Reading a nanobody interface with a halobacterial output domain

The target is a halobacterial output domain-containing protein from Natrialbaceae, possibly one domain of a longer chain.

Target sequence: MARDNELVLEITEAVAEREGVDIIELESSLHEAIDTEALESLLATPGVEASVTFTYCGYTVEVDGDGEIRVSEPTPDATPTKAKA

Starting nanobody: QVQLVESGGGLVQPGGSLRLSCAASGIISSSYYAGWYRQAPGKQRELVARSRNERFIKYADSVKGRFTISRDNDKSTVYLQMNSLKPEDTAVYYCNIRSAIRYDGEGPESWGQGTQVTVSS

Backbone model:
Amino acid sequence: MARDNELVLEITEAVAEREGVDIIELESSLHEAIDTEALESLLATPGVEASVTFTYCGYTVEVDGDGEIRVSEPTPDATPTKAKA
Amino acid sequence: QVQLVESGGGLVQPGGSLRLSCAASGIISSSYYAGWYRQAPGKQRELVARSRNERFIKYADSVKGRFTISRDNDKSTVYLQMNSLKPEDTAVYYCNIRSAIRYDGEGPESWGQGTQVTVSS
Repeated sequence: MARDNELVLEITEAVAEREGVDIIELESSLHEAIDTEALESLLATPGVEASVTFTYCGYTVEVDGDGEIRVSEPTPDATPTKAKA
Repeated sequence: QVQLVESGGGLVQPGGSLRLSCAASGIISSSYYAGWYRQAPGKQRELVARSRNERFIKYADSVKGRFTISRDNDKSTVYLQMNSLKPEDTAVYYCNIRSAIRYDGEGPESWGQGTQVTVSS
């Protein structure tokens, strides 16, 4: 059947827009940040009131059961140490 | 800015039907919720129906089974088929289009000016 990956594309496009790049220029795919099949399966549940929050390309992404996507900018002081390798 | 123009309201007897249309001046994609709200005098505006695509459709409990929302993205138009109308459906009906994608809590949203629906014997 036709693909039902609208959420995956919309999340990727939303982050690319925040980065100011085309989606092909993003350094990582959404699959690297979250299991996209699990995300789609969870949100396909009728009447679900859950939301899923994860980090993608440095942004906080939240998706709820109504399909609303919220992208928050990176927090500049969210890096507590310089020792990260 | 997207401008919204509603049409199709009017006076109808109980049990009758009306079809509301909302023409948008811009693109309505699957990334926007498009829907209808209504407000009766002295009451708060309430959601009637909204749709993003076939998967994300919501109706107020009071209209389930009687109203059907649909969209024609090629014509940038949203429809509300209202069947089995009751006097309590009397209200001004407003078209609303808002982004399903929000950035830092913000996103585009537009409202129409409203169309009156009156259900009266």

The site is largely acidic and spans a helical face including Glu6, Glu10, Ala14, Glu17 and Arg18, a strand from Gly67 to Ser72, and adjoining loop residues such as Asp66 and Glu73. Numbering is sequential along each chain, not an antibody scheme, and every edit is in the binder. All structures and binding verdicts here are computed, and none has been checked by experiment. Each variant is made from, and compared with, the running best, initially the starting nanobody.

Q: Arg50 in CDR2 and Arg98 in CDR3 form salt bridges with target Asp66 and Glu68, respectively. How do Arg50→Asp and Arg98→Phe affect predicted binding?

A: Negatively, by a wide margin. No reliable pose emerges. Removing two positive charges and placing a carboxylate near target Asp66 probably clashes with this acidic patch, though the edits cannot be judged separately.

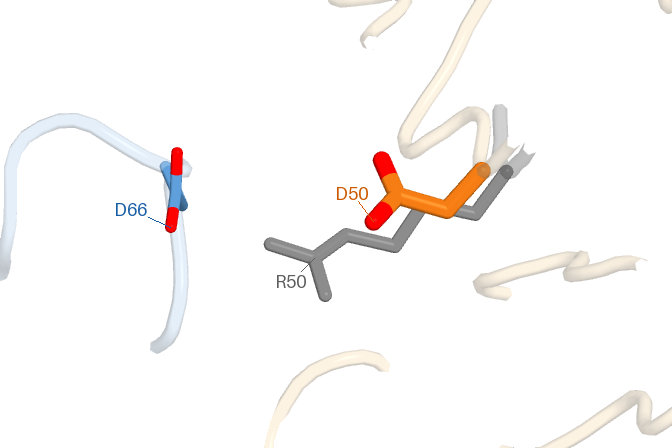
Arg50→Asp near target Asp66, overlaid on the earlier pose, with the old side chain gray, the new one orange and target residues blue. Only one of the repeated predictions is pictured each time, with dashes for its possible hydrogen bonds; the description keeps to bonds found in a majority of the models.

Q: Asp104 in CDR3 forms a salt bridge with target Arg18 and hydrogen bonds to the backbone of Val71 and Glu73, close to Glu73's like charge. Asp104→Glu: keep or toss?

A: Toss; predicted binding worsens sharply. The complex cannot be modelled with confidence. Since the charge is unchanged, the extra methylene probably misplaces the carboxylate.

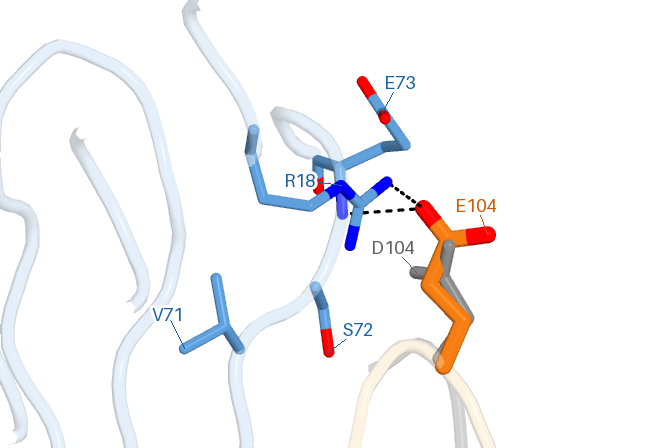
Asp104→Glu with target Arg18, Val71, Ser72 and Glu73.

Q: Asn53 in CDR2 hydrogen bonds to target Glu6. Tyr103 in CDR3 rests against target Ala14, Arg18 and Val71 and hydrogen bonds to Glu17. Does the Asn53→Asp, Tyr103→Ser variant enhance predicted binding?

A: No, it greatly reduces it. The binder finds no convincing placement. Aspartate may repel target Glu6, and serine is probably too small to replace the ring.

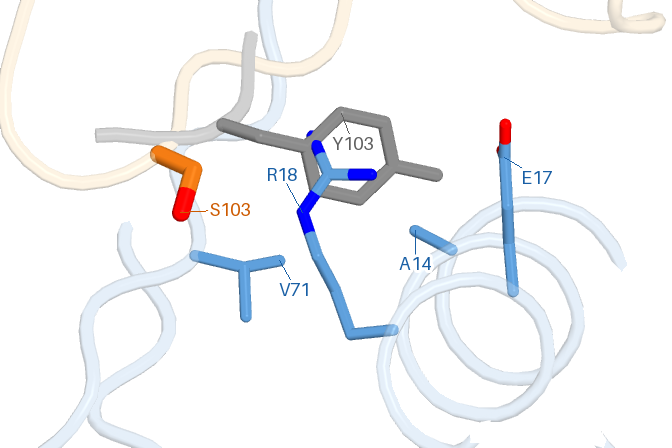
Tyr103→Ser with target Ala14, Glu17, Arg18 and Val71.

Q: Ile101 in CDR3 contacts target Ile69, while Asp104 engages target Arg18, Val71 and Glu73. What is the predicted effect of Ile101→Tyr with Asp104→Gly?

A: Strongly negative. The binding geometry is left uncertain. Tyrosine may crowd the space beside target Ile69, and glycine cannot form a salt bridge; either could be responsible.

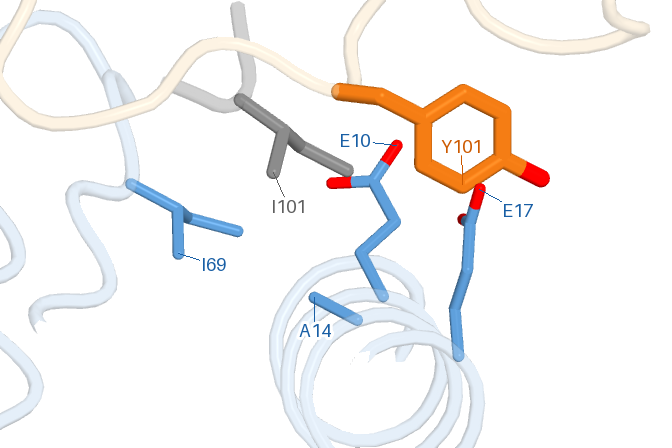
Ile101→Tyr, overlaid on the earlier pose, with target Glu10, Ala14, Glu17 and Ile69.

Q: Tyr33 in CDR1 lies against target Asp66 and hydrogen bonds to the backbone of Asp66 and Glu68. Tyr103 contacts target Ala14, Glu17, Arg18 and Val71. Tyr33→Phe with Tyr103→His: keep or toss?

A: Keep; predicted binding improves, making this the running best. Phe33 gives up the hydrogen bonds but packs against target Asp66 and Glu68, and His103 retains tyrosine's contacts. Binder Ser31 gains a hydrogen bond to target Glu10, Ser30 loses one to target Glu6, and Arg52 and Ile101 add packing. The rings may allow a closer fit, but neither earns the credit alone.

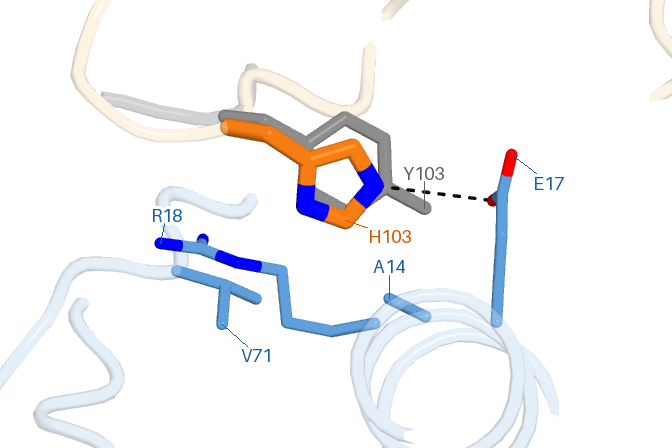
Tyr103→His with target Ala14, Glu17, Arg18 and Val71.

Q: Phe56 in CDR2 covers target Gly65, Asp66 and Gly67. Does Phe56→Met enhance predicted binding?

A: Yes, it does, and Met56 joins the running best. It only grazes those residues, and binder Arg55 loses its salt bridge to target Glu40. The contacts do not explain the gain; perhaps a flexible chain suits this turn better.

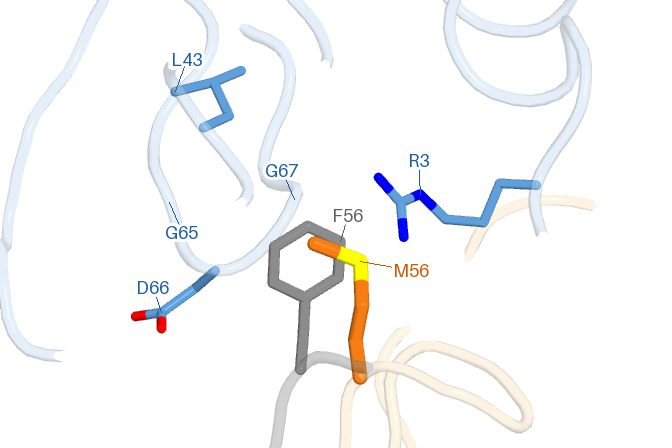
Phe56→Met with target Arg3, Leu43, Gly65, Asp66 and Gly67.

Q: Arg102 in CDR3 packs and forms a salt bridge with target Glu68, sits near the like charge of Arg70, and pairs backbones with Ile69 and Val71. What does Arg102→Tyr do to predicted binding?

A: The effect is negative and large. Tyr102 keeps the backbone pairing, hydrogen bonds to target Glu68 and packs against Glu68 and Arg70, while binder His103 loses its bond to target Glu17. These changes hardly explain such a drop, though a rigid ring may sit awkwardly on the strand.

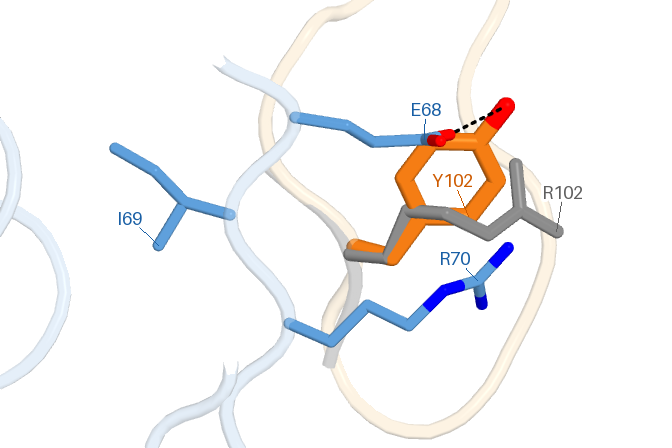
Arg102→Tyr with target Glu68, Ile69 and Arg70.

Q: Phe33 rests on target Asp66 and Glu68. Arg52 in CDR2 forms a salt bridge with target Glu10 and both touches Gly67 and hydrogen bonds to its backbone. Phe33→Arg with Arg52→Phe: keep or toss?

A: Toss; binding is predicted to be much worse. Arg33 bonds to the backbone of target Gly67, and Phe52 merely packs against Glu10 and Gly67. Binder Lys58 gains a salt bridge to target Asp66, but Ser31 loses its bond to target Glu10. Depriving that glutamate of both polar partners is a plausible cost.

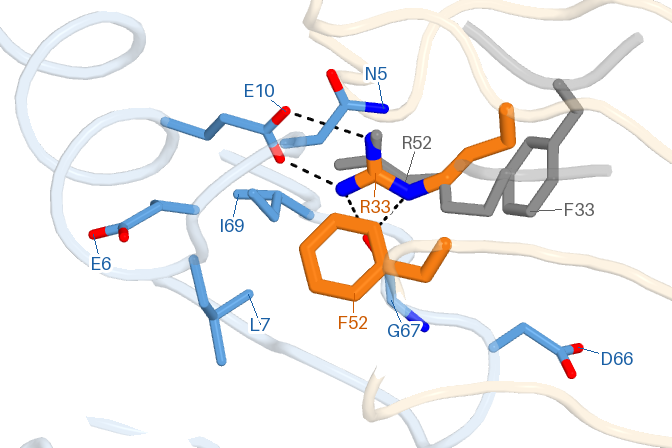
Arg52→Phe and Phe33→Arg with target Glu6, Glu10, Asp66, Gly67 and Ile69.

Q: Arg52 links target Glu10 and Gly67. Does Arg52→Gln alone enhance predicted binding?

A: No, it reduces it substantially. Gln52 hydrogen bonds to target Glu10 and touches Gly67, but the salt bridge, the bond to the Gly67 backbone and binder Ser31's bond to Glu10 all disappear. Arginine's charge and reach appear to matter.

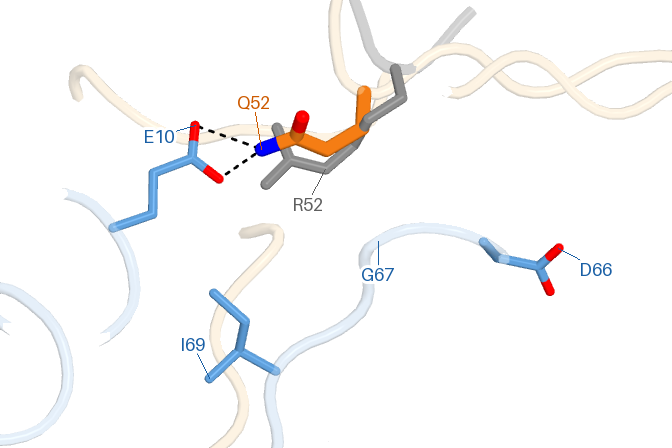
Arg52→Gln with target Glu10, Asp66, Gly67 and Ile69.

Q: Arg52 holds target Glu10 and Gly67, and Ile101 now touches target Ala14 and Ile69. What is the predicted effect of Arg52→Gln with Ile101→Thr?

A: Very negative. No dependable pose results. Gln52 is already costly alone, so threonine's share is unclear.

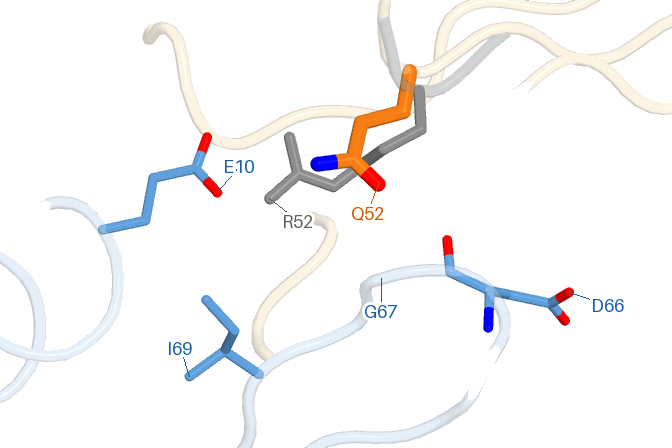
Arg52→Gln, overlaid on the earlier pose, with target Glu10, Asp66, Gly67 and Ile69.

Q: Ser30 in CDR1 just brushes target Glu13, while Arg102 lies along the target strand, attracted to Glu68 but close to Arg70. Ser30→Tyr with Arg102→Met: keep or toss?

A: Keep; modelled binding improves, and both edits enter the running best. Tyr30 makes no lasting contact. Met102 preserves the backbone pairing and packs against target Glu68 and Arg70. Binder Met56 settles against target Asp66, while Ile101 loses target Ala14 and His103 its bond to target Glu17. A flexible, neutral chain may avoid repulsion from Arg70, although its contribution is not isolated. Since Met102 also lacks the salt bridge, that loss alone is unlikely to explain Tyr102's result.

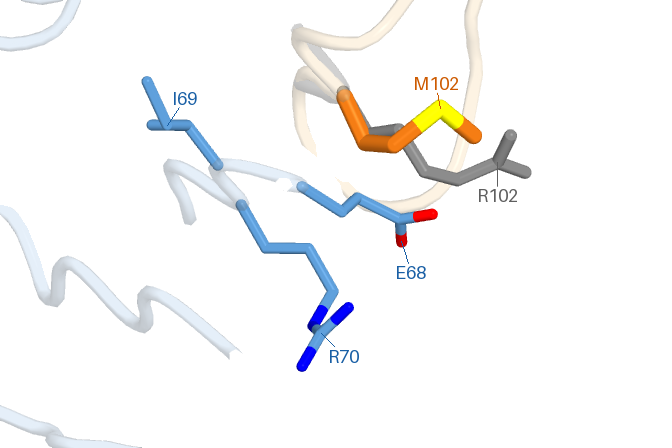
Arg102→Met with target Glu68, Ile69 and Arg70.

Q: Ser31 in CDR1 touches and hydrogen bonds to target Glu10, and Arg50 pairs with target Asp66. Does the Ser31→Phe, Arg50→His variant enhance predicted binding?

A: No, it weakens it greatly. The binder's position is unresolved. Phenylalanine cannot supply serine's hydrogen bond, and the shorter, mostly neutral histidine probably cannot replace the salt bridge.

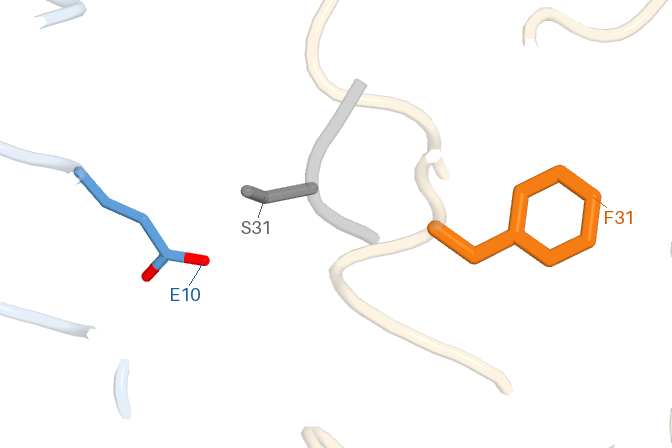
Ser31→Phe, overlaid on the earlier pose, with target Glu10.

Q: Phe33 packs against target Asp66 and Glu68, and Ile101 against target Ile69. What is the expected effect of Phe33→Tyr with Ile101→Thr on binding?

A: Negative, and markedly so. Tyr33 regains its hydrogen bonds to the target backbone, and Thr101 touches target Ala14 and Ile69. The contacts give no clear reason for the decline, though burying two added hydroxyls may cost more than it returns.

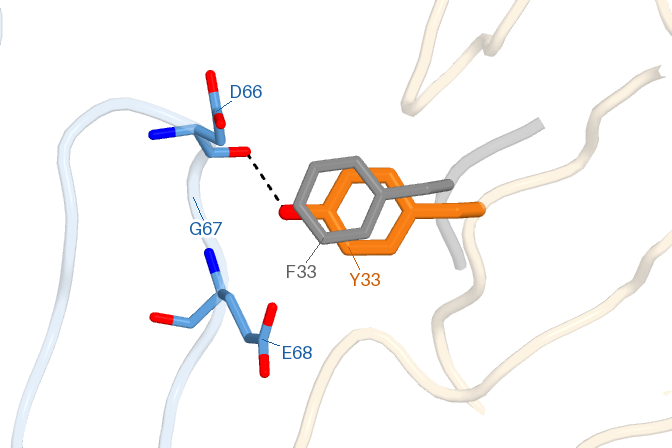
Phe33→Tyr with target Asp66, Gly67 and Glu68.

Q: Arg52 bonds to target Glu10 and Gly67, while Arg55 in CDR2 only skims target Asp4. Arg52→Leu with Arg55→Tyr: keep or toss?

A: Toss; predicted binding falls steeply. Leu52 only packs against target Gly67, and Tyr55 against target Ala2. As with the other replacements of Arg52, the lost salt bridge is the likeliest cause.

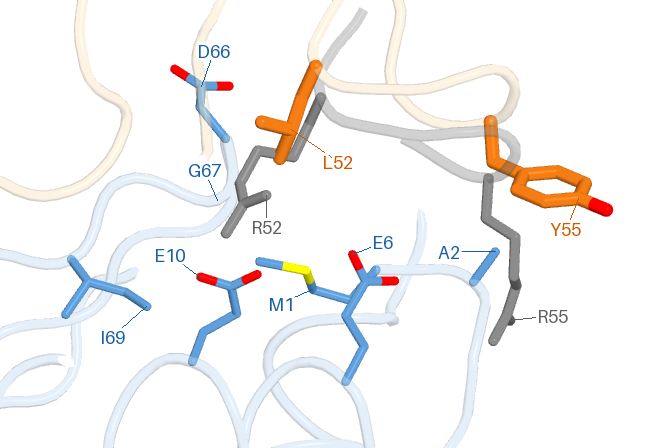
Arg52→Leu and Arg55→Tyr with target Ala2, Glu6, Glu10 and Gly67.

Q: Met102 lies across target Glu68 and Arg70, and Asp104 bonds to target Arg18, Val71 and Glu73. Does the Met102→Arg, Asp104→Gly variant enhance predicted binding?

A: No, it reduces it considerably. Arg102 restores the salt bridge to target Glu68, but Gly104 keeps only the backbone bond to target Val71, and binder His103 no longer packs on Val71. Losing the aspartate probably loosens this end of the loop, though Arg102 may contribute.

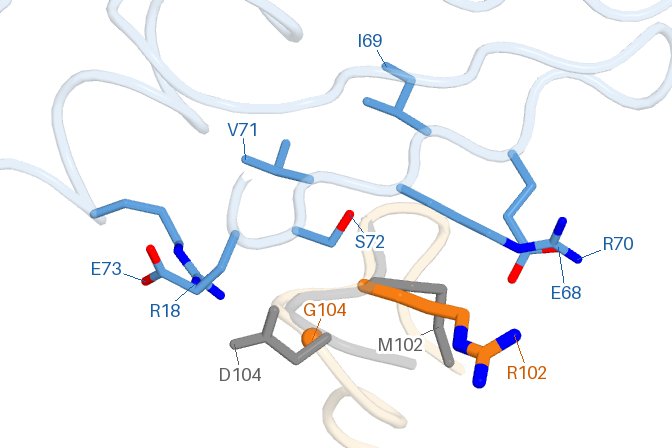
Met102→Arg and Asp104→Gly with target Arg18, Glu68, Arg70, Val71 and Glu73.

Q: Phe33 contacts target Asp66 and Glu68, and Ile101 contacts target Ile69. What is the predicted effect of Phe33→Leu with Ile101→Asn?

A: Heavily negative. No trustworthy pose is found. Leucine lacks the flat ring, and asparagine puts a polar group against a hydrophobic neighbour, so both may weaken packing.

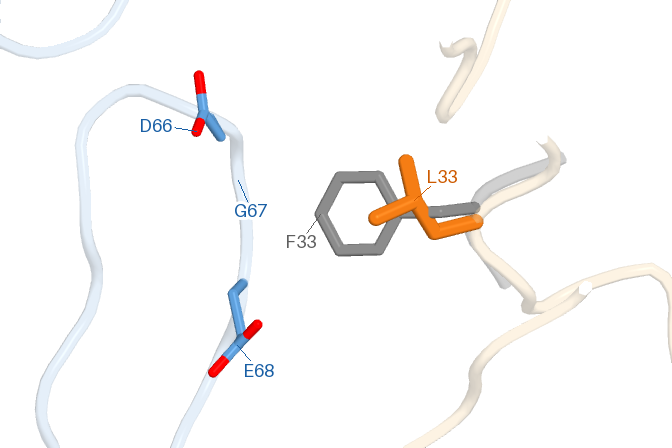
Phe33→Leu, overlaid on the earlier pose, with target Asp66, Gly67 and Glu68.

The overall best carries Ser30→Tyr, Tyr33→Phe, Phe56→Met, Arg102→Met and Tyr103→His. It is predicted to bind far better than the start, with a confidently modelled interface.

Final nanobody: QVQLVESGGGLVQPGGSLRLSCAASGIISYSYFAGWYRQAPGKQRELVARSRNERMIKYADSVKGRFTISRDNDKSTVYLQMNSLKPEDTAVYYCNIRSAIMHDGEGPESWGQGTQVTVSS

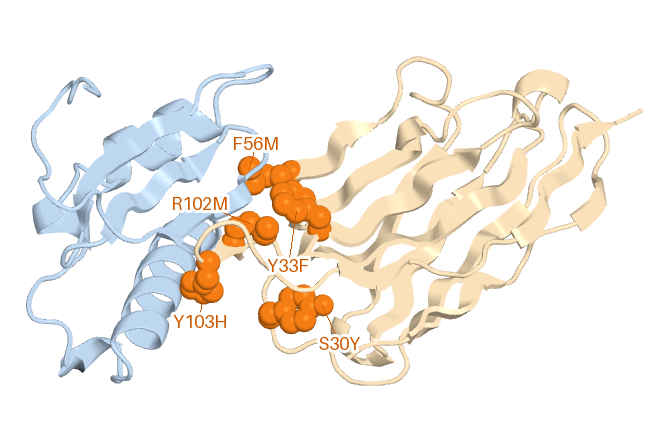
The final complex, with the target pale blue, the binder pale orange and side chains that differ from the start as orange spheres.

The predictions favor a CDR3 whose backbone pairs with target Ile69 and Val71 through binder positions 100, 102 and 104. Along it they favor hydrophobic Ile101, flexible Met102 over target Glu68 and Arg70, a His103 ring against target Ala14, Arg18 and Val71, and short, acidic Asp104 facing target Arg18. Binder Arg52, Arg50 and Arg98 meet target Glu10, Asp66 and Glu68, respectively, while binder Ser31 and Asn53 hydrogen bond to target Glu10 and Glu6. Binder Phe33 and Met56 provide nonpolar packing around target Asp66.

Single edits argue against glutamine at binder position 52, glutamate at 104 and tyrosine at 102. Paired edits suggest, less firmly, avoiding loss of the other salt-bridging arginines, new acids facing the target's carboxylates, polar residues at 101 and removal of the rings at 33 and 103.